A nanobody against the tellurite resistance protein TerB

The binder covered a patch of TerB from Halomonas where several helices meet their adjoining loops, a surface that mixes aromatic and aliphatic side chains with charged ones. Every structure and outcome here was computed, so statements about binding are predictions from modeled interfaces, not measurements.

Target sequence: MIDSIQRFFNDFMVTEAGGKAATAPTLELATAALLFEVARADYHLDDSEVALLRDQLRRRFALEETDLDELLRLAREEAESAVDHYQFVSLVKEHFDYAQRCELVRMMWSLSLADGEQHHLEEHRIRRLAELLHVSHSDFIRAKLQVQEGTAD

Starting nanobody: QVQLVETGGGLVQAGGSLRLSCAASGSISSINSYGWFRQAPGKEREFVATILSYNGNTYYADSVKGRFTISRDNGKNMVYLQMHSLKPEDTAIYYCAASPLSAKDYEIWYNYWGQGTQVTVSS

Modelled complex:
């Protein structure tokens, strides 16, 4: 699962001498997989949701378009195979500080609110993931308000 | 745990050159990007440059393109910022930063920061 993304990106990297290849964008994969979990309606993702997620990742990470394409393909496959979220949550908790976990919740809200409508199932998924990421309820709400203020303007 | 130590700051005349160094130590195998940020007095910290470990790609703020070069010495765990054609507005504290992500100008993605080195450009 995560090893698949490491193998793929290792084929593109010039490996550091005498060491393991540089860390593949496994945290970007975990981020994308958690965002797909928010966007799932009845366990399916439509192309418009994938395009919004792609735009979110492009804006936040320095990935070339071909790497971004492969990352999204792998993340979609992981999300659609009913993969255990614990692995991705664990990676994020291990490597993201609190502010970064709050930013991830903000990205989840950005994806959910992009069409200008609030969906109860998506809000419940964001709340559940925020709890698993140990993001406080007040910061969960603050993230929503921050996204709404940015889109209202 | 990653430690970053900047060196190479100092006083230089406008039009001059300076090279900043950043020594990285600790659990650096997890780092995928190194960046330079700067903060002038009374201003917010701003992005200068980043280099990615996995593909070697570099990115620059518009204000420094063509004048600054970020580079890495893989064997010595050193990151450099070569600065040419320095201007008084380049005066700032320069910070080395590191991220496990393919970070760019998003400061929030940088987990580790040095204490900074002062660069002063006189006219």
């Amino acid at each position: 699962m995560i090893d698949s993304i490491q193998r793929f990106f290792n084929d593109f990297m010039v490996t550091e001498a005498g060491g393991k290849a540089a860390t593949a964008p496994t945290l970007e994969l975990a981020t994308a997989a958690l965002l797909f979990e928010v966007a799932r309606a009845d366990y399916h993702l439509d192309d418009s949701e994938v395009a919004l997620l792609r735009d979110q990742l492009r804006r936040r990470f320095a990935l070339e378009e071909t790497d971004l394409d492969e990352l999204l393909r792998l993340a979609r496959e992981e999300a659609e195979s009913a993969v255990d979220h614990y692995q991705f949550v664990s990676l994020v908790k291990e490597h993201f500080d609190y502010a970064q976990r709050c930013e991830l919740v903000r990205m989840m809200w950005s994806l959910s609110l992009a069409d200008g409508e609030q969906h109860h199932l998506e809000e419940h998924r964001i709340r559940r993931l925020a709890e698993l990421l140990h993001v406080s309820h007040s910061d969960f709400i603050r993230a929503k308000l921050q996204v709404q203020e940015g889109t209202a303007d | 745990q990653v430690q970053l130590v900047e060196t190479g700051g100092g006083l230089v005349q406008a039009g001059g050159s300076l090279r900043l160094s950043c020594a990285a130590s600790g659990s650096i195998s997890s780092i995928n990007s190194y960046g330079w940020f700067r903060q002038a007095p009374g201003k917010e910290r701003e992005f200068v440059a980043t280099i990615l470990s996995y593909n070697g790609n570099t990115y620059y703020a518009d204000s420094v393109k063509g004048r600054f070069t970020i580079s890495r010495d893989n064997g010595k765990n050193m990151v450099y910022l070569q600065m040419h054609s320095l201007k008084p507005e380049d005066t700032a504290i320069y910070y080395c930063a590191a991220s496990p992500l393919s970070a760019k100008d998003y400061e929030i993605w940088y987990n580790y920061w040095g204490q900074g080195t002062q660069v002063t450009v006189s006219s």

Residues are numbered sequentially along each chain, not by an antibody scheme. Each candidate was made from, and compared with, the best design so far, called the template. Substitutions were always in the binder.

At the start, CDR3 supplied most of the interface. Its Leu101 and Trp109 both lay against target Phe61 and Phe96, while its Ser102 hydrogen bonded to target Glu28 and the Ala62 backbone.

The first candidate, Leu52 to Phe with Ile108 to Glu, ranked far lower. No reliable bound structure emerged. Leu52 had rested on target Ala62 and Ile108 against target Glu103, where a second carboxylate might be repelled.

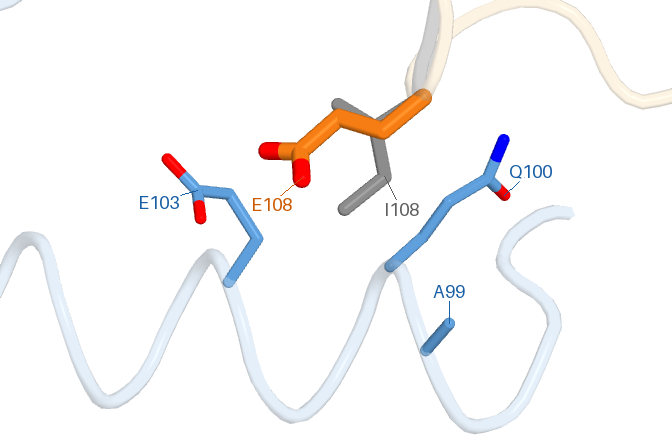
Ile108 to Glu, overlaid on the template pose near target Ala99, Gln100 and Glu103, with the old side chain gray, the new one orange and target residues blue. Each close-up shows one of several predicted models, with close polar atoms joined by dashes; some don't hold up in repeat predictions, and the text doesn't count them.

Tyr54 to Val, Leu101 to Ile, Tyr106 to Thr and Asn111 to Gly were together predicted to diminish binding greatly. The model could not place this binder with confidence. Tyr54 and Asn111 had hydrogen bonded to target Asp67 and Gln100, respectively, and their replacements lack polar side chains.

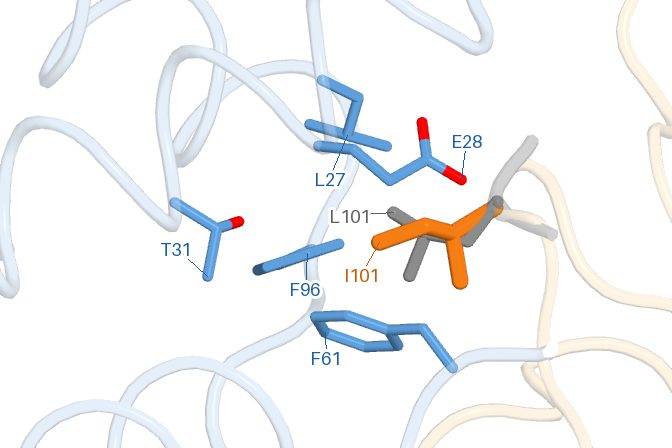
Leu101 to Ile among target Leu27, Glu28, Phe61 and Phe96.

Ser29 to Thr with Tyr110 to Thr was computed to be highly unfavorable. The pose became uncertain, which the contacts did not explain: Ser29 had no steady partner, and Tyr110 had only grazed target Gln100.

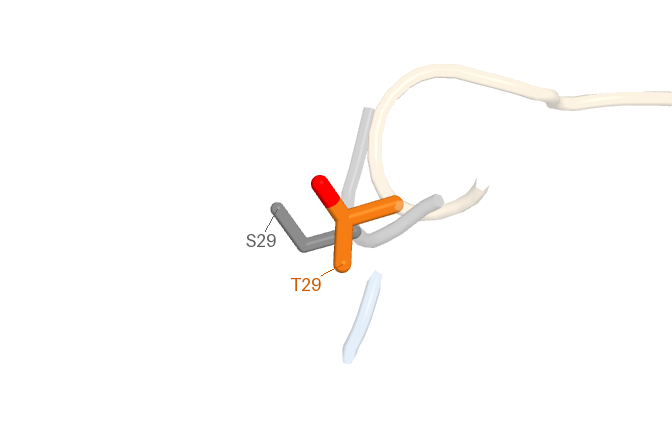
Ser29 to Thr, with no target residue close enough to draw.

With Tyr54 to Trp and Leu101 to Val, predicted binding was stronger, and this became the template. Tyr54 had touched target Phe9 and Met13 and bonded to Asp67; the broader indole lay against target Met13, Thr23 and Pro25. Val101 kept all of leucine's partners, target Leu27, Glu28, Phe61 and Phe96. Binder Tyr59 replaced Asn57 in bonding to target Glu64. The indole may have suited this loop surface, though neither substitution was tested alone.

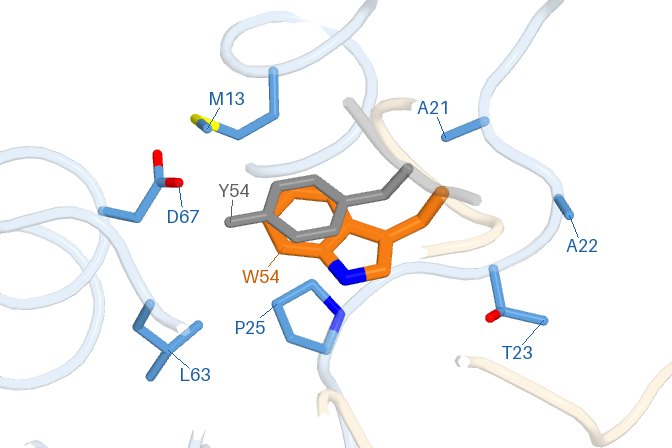
Tyr54 to Trp beside target Met13, Thr23, Pro25 and Asp67.

Next came Asn32 to Ile, Ser53 to Gly, Asn57 to Lys and Tyr110 to Asn, which ranked much lower. No dependable pose was found. Isoleucine could not keep Asn32's hydrogen bond to the target's Ala24 backbone, but the other three positions had been marginal, leaving the cause unclear.

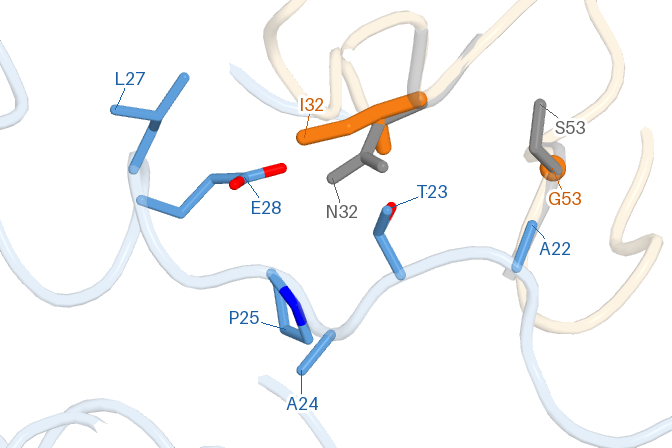
Asn32 to Ile and Ser53 to Gly, overlaid on the template pose near target Ala22 through Pro25.

Predicted binding was far weaker after Val101 to Asn and Trp109 to Tyr. The complex was not confidently modeled. Both original residues had covered target Phe61 and Phe96, and a polar amide and a smaller ring probably suited those nonpolar faces poorly.

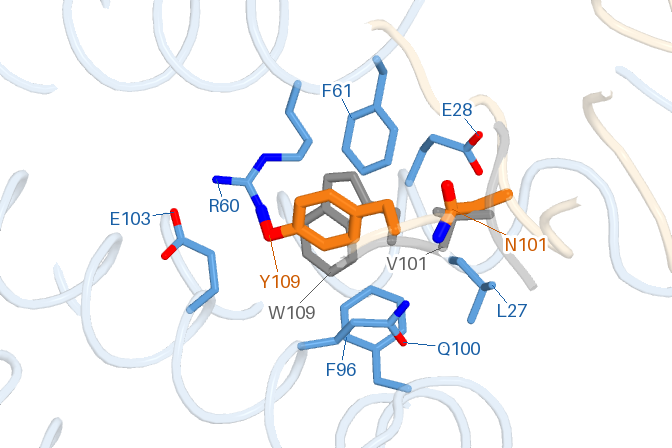
Trp109 to Tyr and Val101 to Asn around target Phe61 and Phe96.

Returning Trp54 to Tyr while changing Val101 to Phe was computed to be unfavorable. Tyr54 regained its bond to target Asp67 but gave up Met13 and Thr23. Phe101 reached target Gln100 instead of Glu28, and binder Trp109 lost its bond to the target's Arg60 backbone, perhaps because the new ring crowded it.

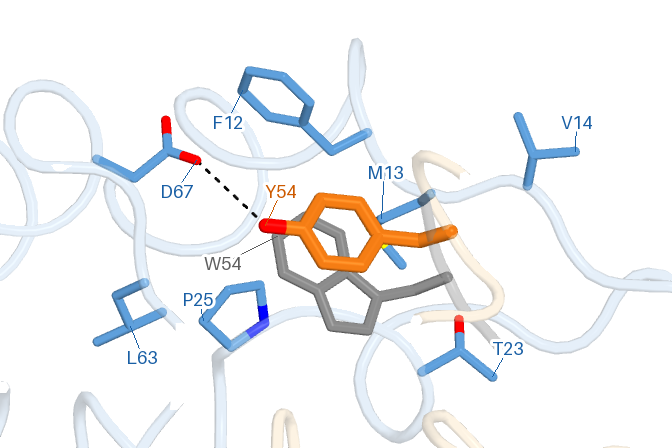
Trp54 to Tyr near target Met13, Thr23, Pro25 and Asp67.

Ile108 to Leu with Tyr110 to Arg was predicted to diminish binding sharply. No convincing pose remained. Ile108 had leaned on target Glu103 and Tyr110 had been peripheral, so their contacts offered little explanation.

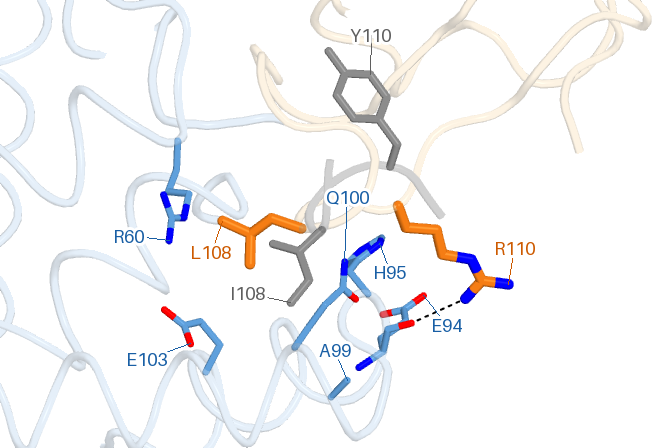
Ile108 to Leu and Tyr110 to Arg near target Ala99, Gln100 and Glu103.

A candidate carrying Ser30 to Arg, Lys104 to Phe, Tyr106 to Arg and Trp109 to Glu ranked far below the template. Its placement was unresolved. A plausible cause was the exchange of a large indole for a carboxylate beside target Phe61, Phe96 and the acidic Glu103.

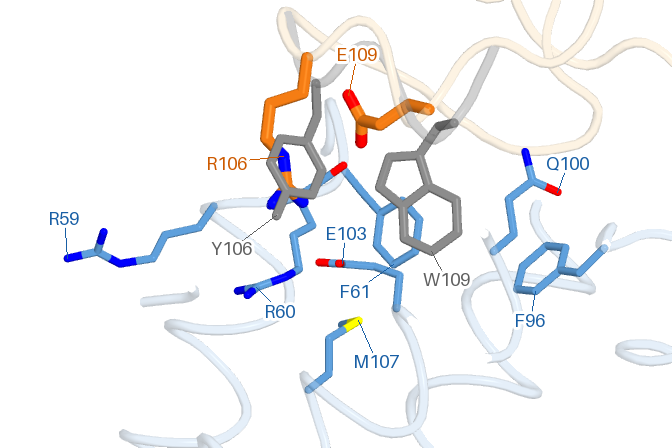
Trp109 to Glu and Tyr106 to Arg, overlaid on the template pose near target Arg60, Phe61, Phe96 and Glu103.

Ile108 to Val with Tyr110 to Trp was predicted to boost binding, and both were carried forward. Val108 kept the backbone hydrogen bond to target Gln100 and the contact with Glu103, and added packing against Ala99 and Gln100. Trp110, like the tyrosine, only brushed the target. The smaller valine may have seated more closely on the helix, although binder Tyr106 lost its hold on target Glu103.

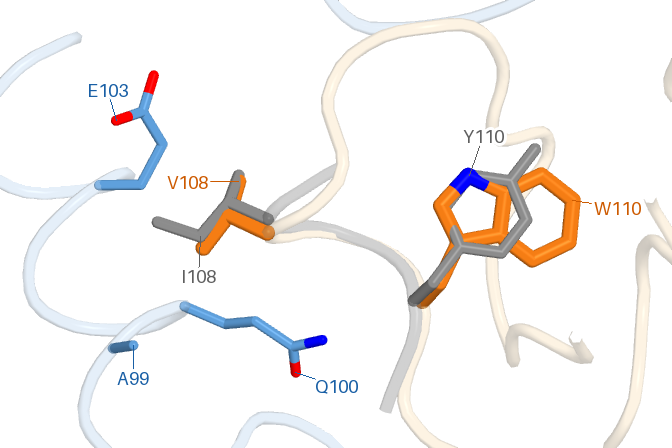
Ile108 to Val and Tyr110 to Trp beside target Ala99, Gln100 and Glu103.

Gly26 to Glu, Asn55 to Lys, Tyr106 to Arg and Trp109 to Tyr were computed to be strongly unfavorable. Lys55 formed salt bridges with target Glu64 and Asp67. The binder's Arg106 paired with target Glu103 but also approached the target's own Arg106, a like charge. Tyr109 no longer covered target Phe61 or Phe96, and the new ion pairs apparently did not compensate.

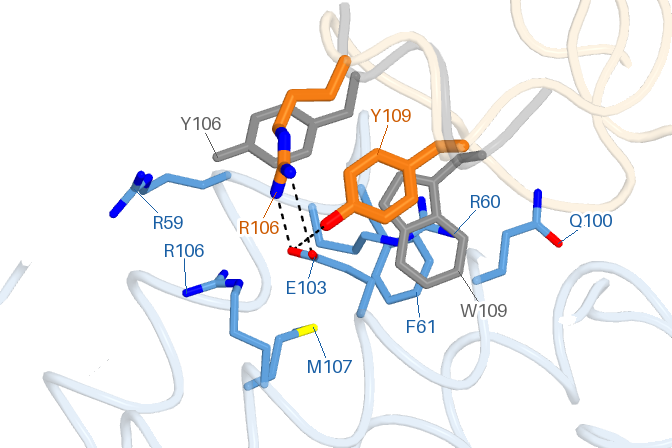
Trp109 to Tyr and Tyr106 to Arg near target Arg60, Phe61, Glu103 and Arg106.

Predicted binding was much weaker with Gly26 to Ser, Ser53 to Thr, Asn55 to Ser and Ser102 to Gly. The pose shifted. Gly102 retained the backbone bonds to target Glu28 and Ala62 but lacked the hydroxyl that had also bonded to Glu28. The other three positions had made little or no contact, so the missing hydroxyl and added flexibility were plausible causes.

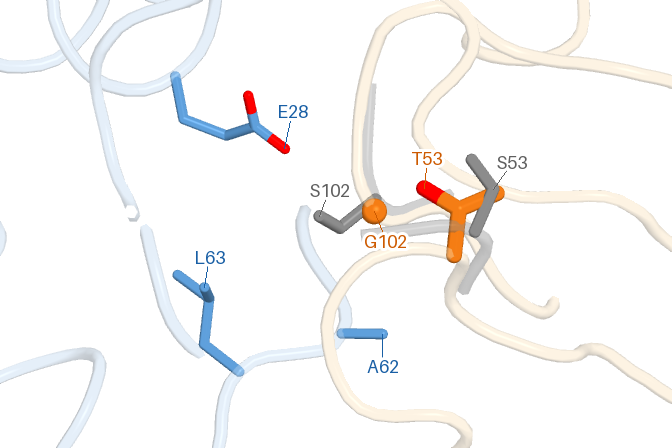
Ser102 to Gly and Ser53 to Thr with target Glu28, Ala62 and Leu63.

Tyr59 to Asp with Val101 to Ala ranked lower. Tyr59 had lain against target Ala62 and Glu64 and bonded to the latter, whereas the short, acidic aspartate made no lasting contact. Ala101 kept only target Phe61 of valine's partners, probably leaving the site underfilled.

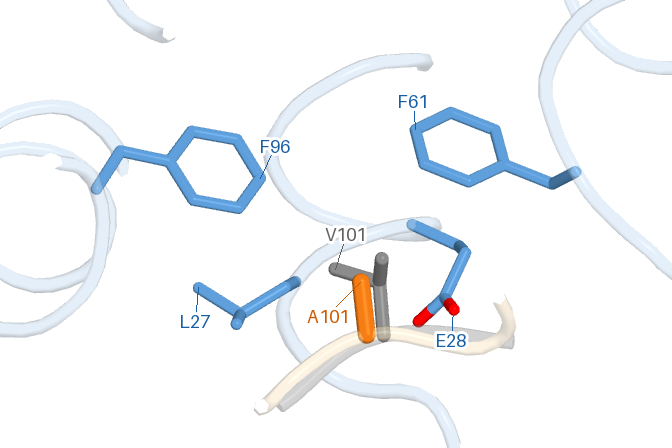
Val101 to Ala among target Leu27, Glu28, Phe61 and Phe96.

Asn32 to Tyr and Asn55 to Arg were predicted to diminish binding substantially. Tyr32 still touched target Thr23 but lost asparagine's bonds to the Thr23 and Ala24 backbone. Arg55 gained a salt bridge with target Asp67, which seemingly could not offset that loss.

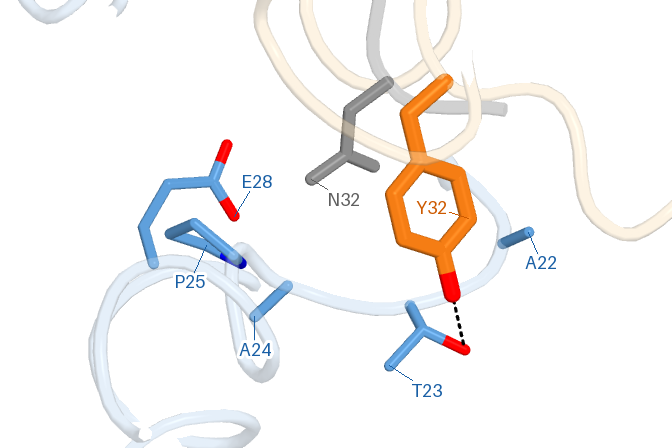
Asn32 to Tyr beside target Ala22, Thr23, Ala24 and Pro25.

Ser102 to Tyr with Ala103 to Val was computed to be unfavorable. Tyr102 gained hydrogen bonds to target Thr23 and packing against Pro25, Ala62 and Leu63, but dropped the side-chain bond to Glu28. Val103 stayed peripheral. Binder Trp54 lost target Pro25 and binder Asn32 lost its bond to target Ala24, suggesting that the ring displaced its neighbors.

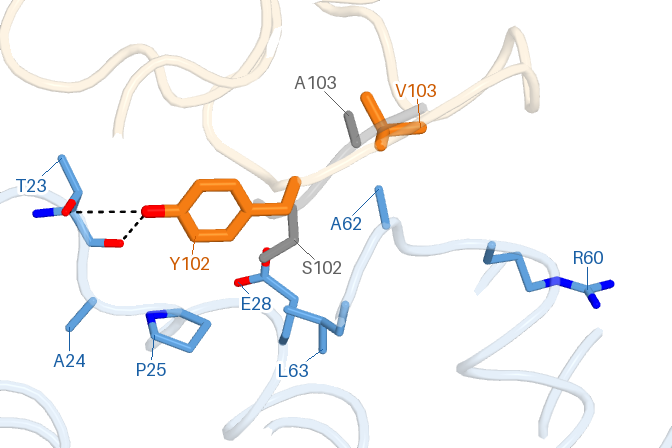
Ser102 to Tyr and Ala103 to Val near target Thr23, Pro25, Glu28 and Ala62.

Ser29 to Asn, Asn32 to Leu, Pro100 to Val and Tyr106 to Gln together ranked higher and were kept. Leu32 traded hydrogen bonds to the target backbone for packing against Ala22, Ala24 and Pro25, a nonpolar stretch that plausibly suits leucine. Val100 preserved proline's contact with target Leu27, and binder Trp109 regained target Met107. Asn29 only skimmed the target, as did Gln106, where tyrosine had lain against Arg60. No single substitution could be credited.

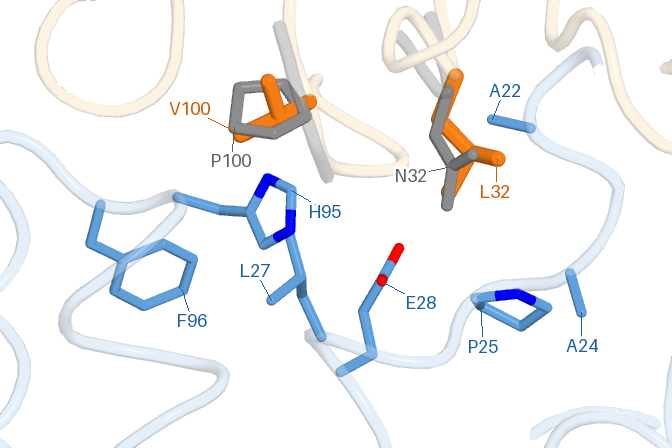
Asn32 to Leu and Pro100 to Val beside target Ala22, Ala24, Pro25 and Leu27.

This was the best design overall. It ranked far higher than the start and had a confidently modeled interface.

Final nanobody: QVQLVETGGGLVQAGGSLRLSCAASGSINSILSYGWFRQAPGKEREFVATILSWNGNTYYADSVKGRFTISRDNGKNMVYLQMHSLKPEDTAIYYCAASVVSAKDQEVWWNYWGQGTQVTVSS

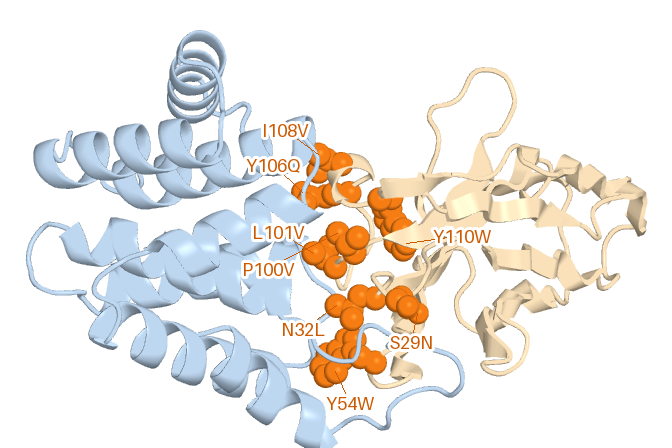
The whole final complex, with the target pale blue, the binder pale orange and side chains that differ from the start as orange spheres.

The predictions favored a nonpolar center, with binder Val101 and Trp109 covering target Phe61 and Phe96. Around it they favored Ser102 bonding to target Glu28 and Ala62, a compact Val108 against the target helix bearing Gln100, and Tyr59 reaching target Glu64. The target loop around Pro25 was best matched by binder Leu32 and Trp54.

Since substitutions always came in groups, the cautions are tentative. The predictions disfavored replacing binder Trp109, putting alanine, asparagine or phenylalanine at binder position 101, and swapping Ser102 for glycine or tyrosine. New salt bridges to target Glu64, Asp67 or Glu103 never rescued a candidate that had given up existing packing or hydrogen bonds.